How do you grip a protein surface where greasy methionine, phenylalanine and leucine side chains sit among lysines, an arginine and an aspartate? Nonpolar groups gain from being buried, while charged groups pay for losing their water. That is the problem posed by our target, a DUF1858 domain-containing protein from Bacillota.

Target sequence: MSKVLKLNESILELVTRHPEAVDIMAGLGFHDITKPGMLQTAGRFMTLSKGMKLKRIELETVRLAFEQHGFGIIE

The starting design is an 80-residue minibinder: MVEELVEELLALLEELARLVAKDPEFPEAAARVLEAVDRVLDEVVEEGDEERAERRLRRLIRRVKRFIRYVRRQKRRQRQ

In silico complex, binder last:
């Protein structure tokens, strides 16, 4: 598996390695990342792990979406 | 409601990002505010008491609002 999502890495790091992750995240309800400047500000410290807990999104929902796009998940 | 406060905080961060993205004068102070946001969000995620989490978020929201007001005041002075 060449694409890996680490739930505790910053969103900026994830998107830098895999730009397609932005669209997957938006589909899951993480629309804030697409707004001007947010990736370079909040994206430096926000993680999917934190975002899921704050927005109360189930891990399985996130896992299914990313796995459908070829990602393997590391918690 | 923690979820509502988080939505308010994220909206404020969007406003802050817009204000500083076109003005390179505030990068260091903005970084400090974002570090505080990071730290407080970690605390909120781990906090089992909803009232304590809300108090932490409200304090953070006040701090972010104060910083945004400070940035806006500085921008007005620079235009004069």
């Amino acid at each position: 598996m060449s694409k890996v999502l680490k739930l505790n890495e910053s969103i900026l790091e994830l998107v830098t390695r895999h730009p397609e992750a932005v669209d997957i995240m938006a589909g899951l309800g993480f629309h804030d990342i697409t707004k001007p400047g947010m990736l370079q500000t909040a994206g430096r410290f926000m993680t999917l792990s934190k975002g899921m807990k704050l927005k109360r999104i189930e891990l399985e929902t996130v896992r299914l979406a990313f796995e459908q796009h070829g990602f393997g998940i590391i918690e | 409601m923690v979820e509502e406060l988080v939505e308010e905080l994220l909206a404020l961060l969007e406003e802050l990002a817009r204000l500083v993205a076109k003005d390179p004068e505030f990068p260091e102070a903005a970084a400090r505010v974002l570090e505080a946001v990071d730290r407080v969000l970690d605390e909120v995620v781990e906090e089992g008491d909803e009232e304590r989490a809300e108090r932490r978020l409200r304090r953070l929201i006040r701090r972010v609002k104060r910083f945004i007001r400070y940035v806006r005041r500085q921008k007005r002075r620079q235009r004069q």

All structures and binding effects described here come from computation, not measurement.

On the binder's first helix, E3 forms a salt bridge with target R56, while V6, L10, L13 and A17 touch target L54, D32, M38 and G37, respectively. Binder E14 pairs with target K35. On the second helix, L34 and V37 meet target F45, L41 and V45 meet target L54, and D38 and D42 pair with target K50.

Each variant is made from, and compared with, the best design so far, which we'll call the reference.

Q: If the V37L/L41F variant were built, would it beat the reference at binding the target?

A: Probably not; it is predicted to fall far short. These second-helix positions originally rest against target F45 and L54, and the variant has no reliable bound pose. Both side chains grow, so crowding is a possible cause.

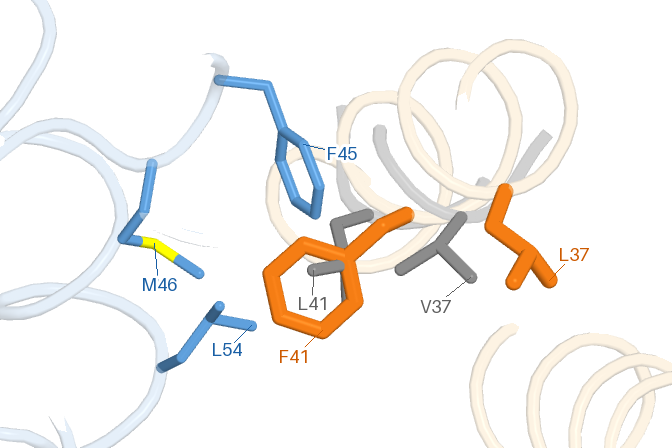
V37L and L41F overlaid on the reference pose near target F45, M46 and L54, with old side chains gray, new ones orange and target residues blue. Throughout, dashed lines are the polar contacts of just the one model drawn; some don't hold up in repeat predictions, and the text doesn't count them.

Q: Is the L13F/L41E variant an improvement over the reference?

A: No, it's a large predicted step backward, with no trustworthy placement. A bulky ring replaces the first-helix leucine against target M38, and a charge replaces the leucine against target L54. Either could spoil a nonpolar contact.

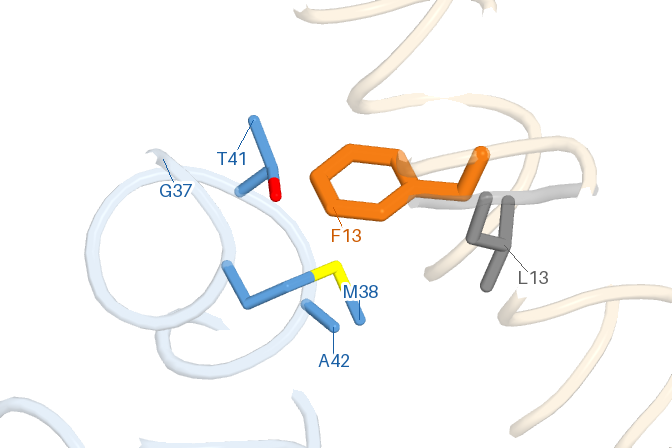
L13F overlaid on the reference pose near target G37, M38, T41 and A42.

Q: Does L10R/D42A/V45G cost us anything in binding?

A: Yes, much of the predicted binding is lost, and the pose becomes uncertain. Arginine could in principle pair with target D32, but alanine cannot keep the salt bridge to target K50. Glycine removes the side chain touching target K53 and L54, and tends to loosen helices.

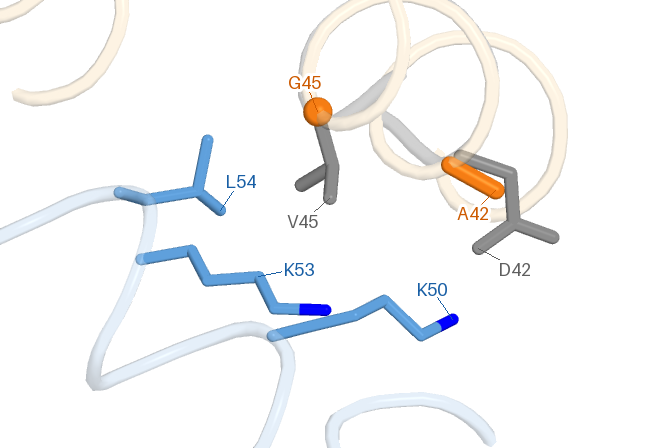
D42A and V45G overlaid on the reference pose near target K50, K53 and L54.

Q: Does the E14L/D38Y variant still hold onto the target as well as before?

A: No, it is expected to hold on far less well. The changes remove the acids paired with target K35 and K50 and put a large ring where the binder meets target F45. Without a dependable pose, the cause stays open.

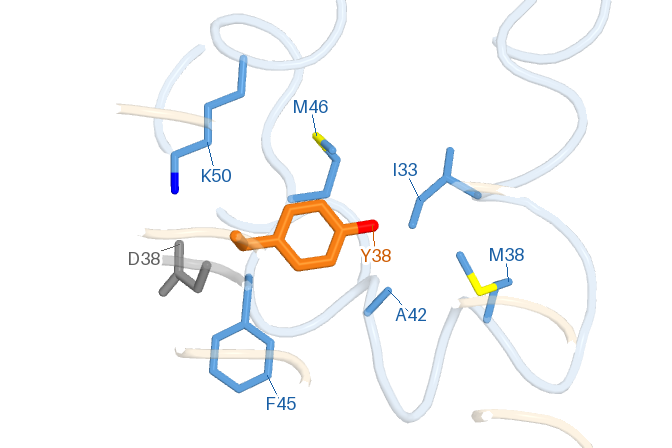
D38Y with target M38, F45, M46 and K50.

Q: Does the L10I/L13I variant show enhanced affinity over the reference?

A: No, predicted affinity is diminished. The leucines touch target D32 and M38, but the isoleucines cannot be placed with confidence. Isoleucine branches closer to the backbone, so shape or helix preference may matter even at equal size.

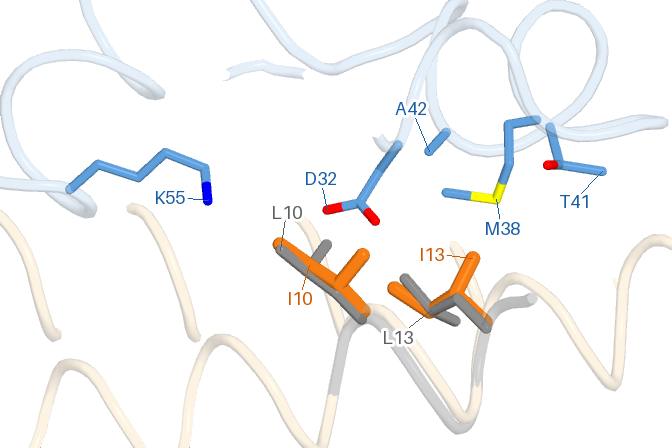
L10I and L13I with target D32, M38, T41 and A42.

Q: Would the L13K/E14Y/L34F variant, once built, outdo the reference?

A: Probably not; computed binding falls far short, and no convincing pose emerges. Binder L13 and E14 both lie against target M38, and binder L34 against target T41 and F45. Adding a positive charge and two rings may be more than that patch can accommodate.

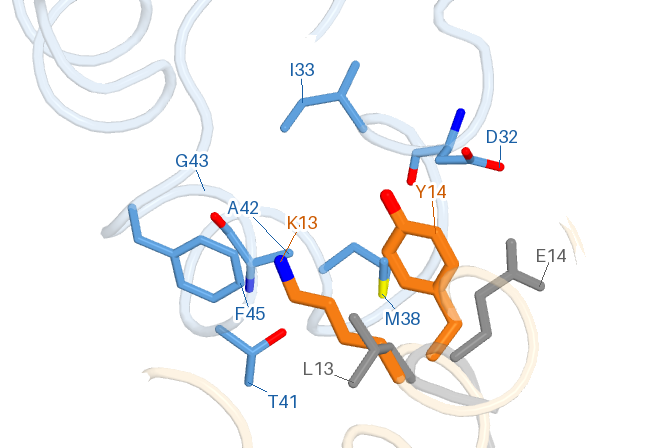
L13K and E14Y overlaid on the reference pose near target D32, M38, T41 and F45.

Q: Is L13Y/L34I an improvement for binding the target?

A: No, it's a big step backward in the prediction. The leucines facing target M38, T41 and F45 give way to a polar-tipped ring and a differently branched chain. Poor fit is plausible, though the new contacts are unresolved.

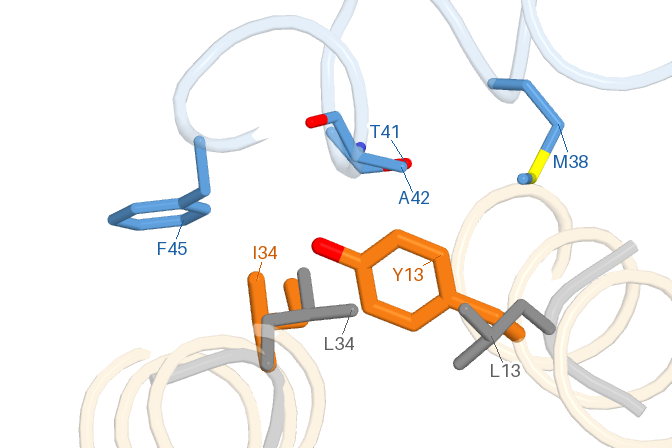
L13Y and L34I with target M38, T41, A42 and F45.

Q: Does L10M/E14A cost us any binding?

A: No, it gains predicted binding. Binder M10 keeps the contact with target D32, and binder A14 still touches target K35 and M38. The salt bridge to K35 goes, but so does an acid sitting close to the target's negative D32. Relief of that repulsion may explain the gain, though the flexible methionine could contribute. Both changes enter the reference.

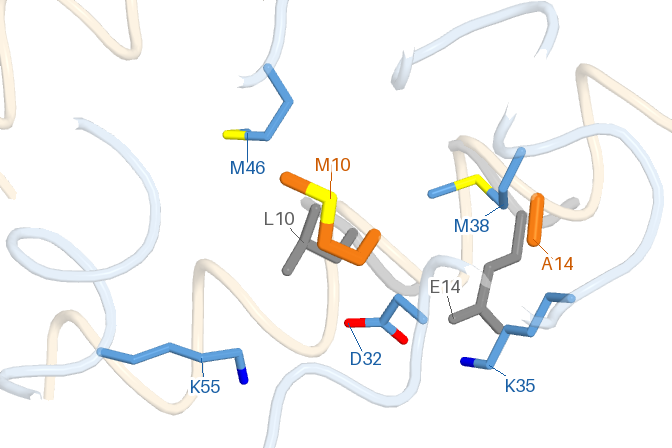
L10M and E14A with target D32, K35, M38 and M46.

Q: Does the M10F/A21Y variant hold on as well as this new reference?

A: Yes, and it is predicted to do even better. Binder position 10 shifts its contact from target D32 to M46, a more natural partner for a nonpolar ring. In the loop after the first helix, Y21 reaches target G37 and Q40, where alanine had no lasting contact. Either could help, and both are carried forward.

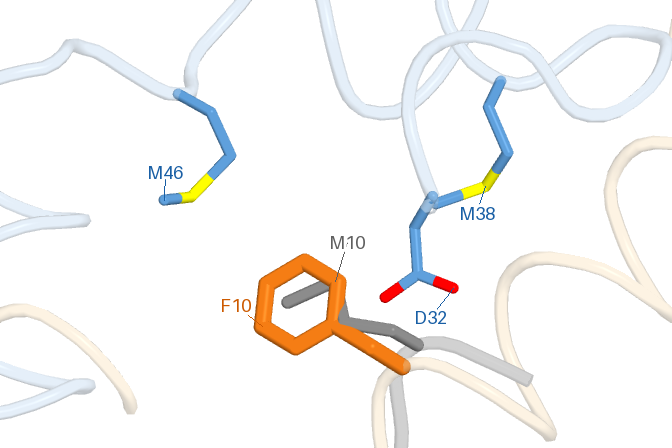
M10F with target D32, M38 and M46.

Q: Does the Y21N/V45W variant show enhanced affinity?

A: No, computed affinity is sharply diminished, and the binder has no reliable placement. Asparagine may be too short to replace the ring against target G37 and Q40, while tryptophan may crowd target K53 and L54.

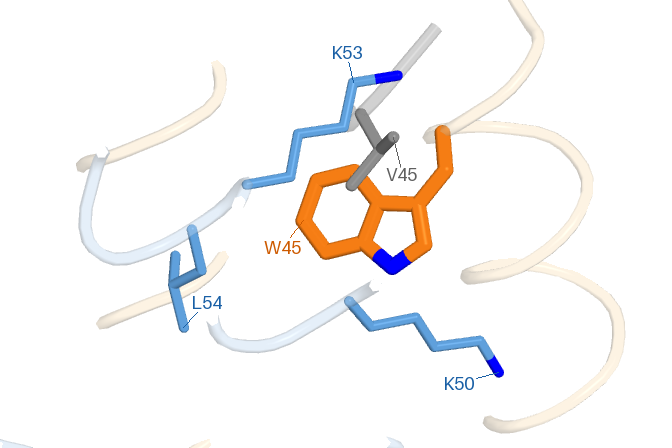
V45W with target K50, K53 and L54.

Q: Assuming A14L/Y21I were built, would it beat the reference?

A: Probably not; it is predicted to fall short. Binder I21 still touches target G37 and Q40. Binder L14 keeps target M38 but loses K35, while binder A17 loses target M38 and F10 picks up target D32. The larger residue at position 14 may shift how the first helix sits.

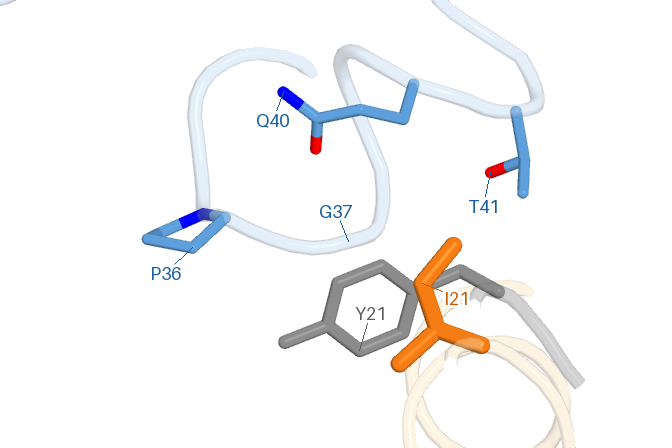
Y21I with target P36, G37, Q40 and T41.

Q: Is the A17K/L34N/V45I variant an improvement?

A: No, modelled binding takes a large step backward, with no credible pose. Binder A17 nestles against target G37, M38 and T41, where lysine may not fit. Asparagine makes the binder's contact with target T41 and F45 polar, and isoleucine adds a carbon beside target K53 and L54. This variant cannot separate those effects.

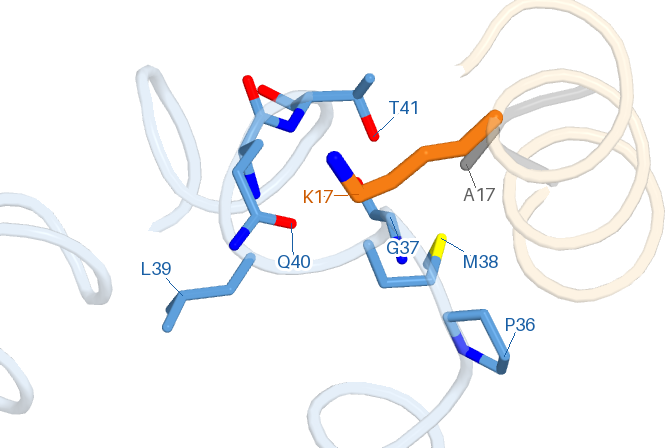
A17K overlaid on the reference pose near target G37, M38, Q40 and T41.

Q: Does E3V/L13I/Y21K cost us anything?

A: No cost; predicted binding holds. Binder V3 trades the salt bridge with target R56 for packing against K55 and R56, binder I13 keeps target M38, and K21 has no stable partner. Elsewhere, binder A17 and L34 lose some packing, while F10 and V44 gain target D32 and L54. Gains and losses may cancel, and the reference stays.

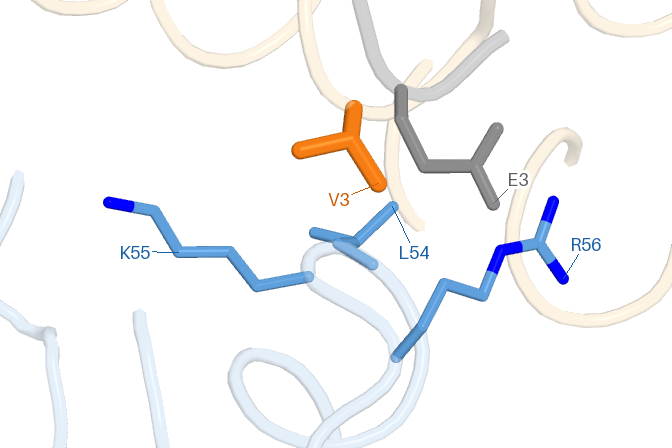
E3V with target L54, K55 and R56.

Q: Does the A17N/L34I/V44I variant still hold on as well?

A: No, it is predicted to hold on far less well. Binder N17 loses target M38 but hydrogen-bonds to T41, binder I34 keeps target T41 and F45, and I44 firms up a glancing contact with target L54. Binder E7 even gains a salt bridge to target K55. These contacts don't explain so large a drop.

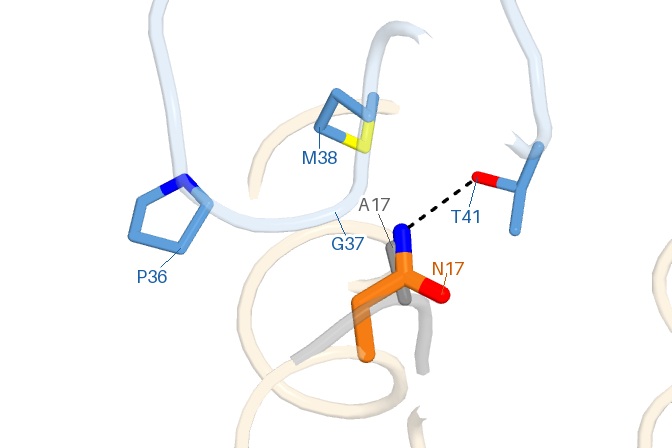
A17N with target P36, G37, M38 and T41.

Q: Does E3Q/P27A/V45I show enhanced affinity over the reference?

A: Yes, predicted affinity is enhanced. Binder Q3 gives up the salt bridge but stays against target R56 and hydrogen-bonds to the backbone of target K55. Binder I45 reaches target K50 as well as K53 and L54. Position 27 has no steady contact either way, though replacing proline might affect the second helix. Credit cannot be divided, and all three changes join the reference.

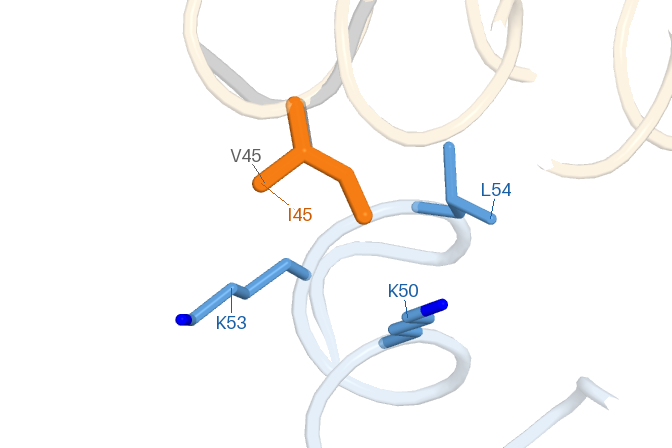
V45I with target K50, K53 and L54.

Q: Would an A14V/A17H variant beat that reference?

A: Probably not; its computed binding falls short. Binder V14 keeps target K35 and H17 keeps target G37 and T41, but both lose target M38. Binder F10 moves from target M46 to D32 and M38, while Q3 and V6 lose their packing against target R56 and L54. The extra bulk seems to displace the first helix.

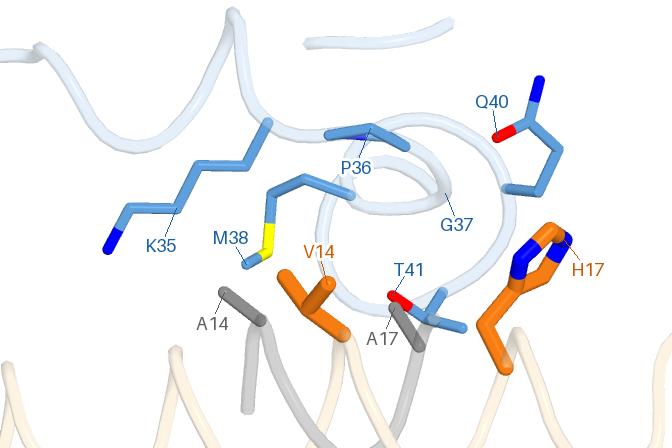
A14V and A17H with target K35, G37, M38 and T41.

Q: Is the A30L/D38R variant an improvement?

A: No, it's predicted to be on par, so the reference stands. On the second helix, L30 just grazes target T41, where alanine had no steady contact. Binder R38 stays against target F45 but loses the salt bridge to K50, suggesting that this charge pair is dispensable here.

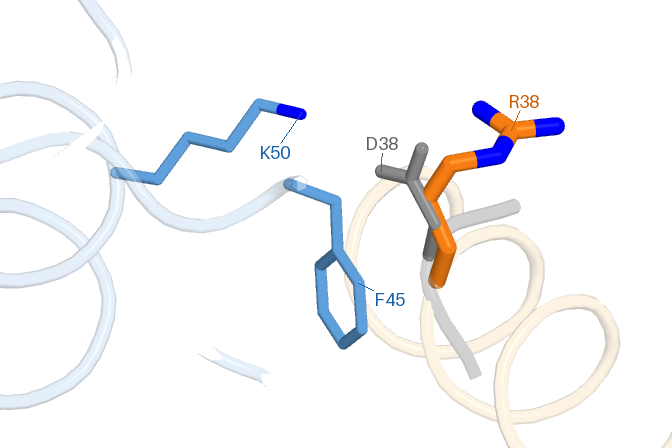
D38R with target F45 and K50.

Q: Does A17T/L41I cost us anything in binding?

A: No cost; modelled binding holds. Binder T17 keeps target G37, loses M38 and hydrogen-bonds to T41, while binder I41 switches from target L54 to M46. Binder Y21 also gains a hydrogen bond to target Q40. These modest changes appear to swap comparable contacts, and neither is kept.

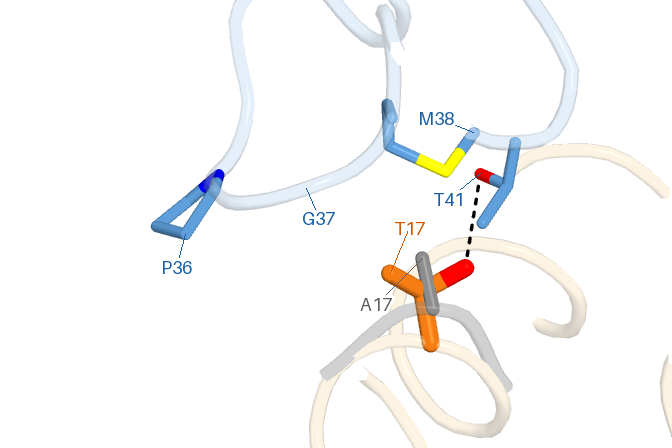
A17T with target P36, G37, M38 and T41.

The best design overall carries E3Q, L10F, E14A, A21Y, P27A and V45I. It is predicted to bind far better than the start, with a confidently modelled interface.

Final sequence: MVQELVEELFALLAELARLVYKDPEFAEAAARVLEAVDRVLDEVIEEGDEERAERRLRRLIRRVKRFIRYVRRQKRRQRQ

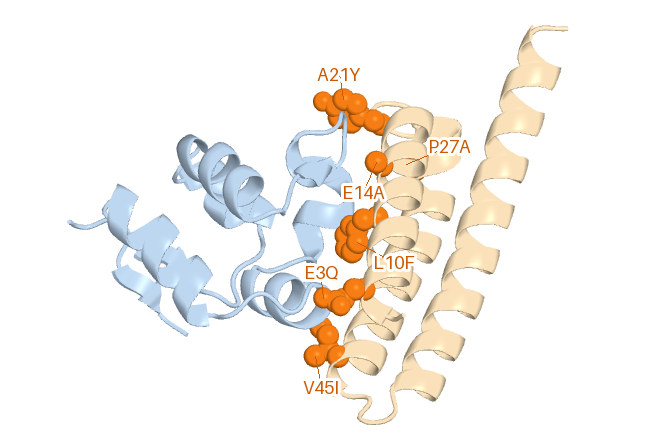
The final complex, with the target pale blue, the binder pale orange and side chains that differ from the start as orange spheres.

So what does this target want? The predictions favor a nonpolar face across two helices: binder F10 against target M46, L13 against target M38, L34 and V37 against target F45, and V6, L41 and I45 around target L54. Where the first helix passes target K35, G37 and M38, they favor alanine at binder positions 14 and 17, with threonine tolerated at 17.

At the edges, the favored design has glutamine at binder position 3 for the target's K55 backbone, tyrosine at 21 for target G37 and Q40, and acids at 38 and 42 for target K50. Salt bridges look negotiable, since those from binder positions 3, 14 and 38 each disappear in a variant predicted to bind as well or better.

The warnings are tentative because every change is tested alongside others. Still, the predictions favor keeping rings out of binder positions 13, 34, 38, 41 and 45, keeping charged or strongly polar groups out of 13, 34 and 41, and avoiding bulky side chains at 14 and 17.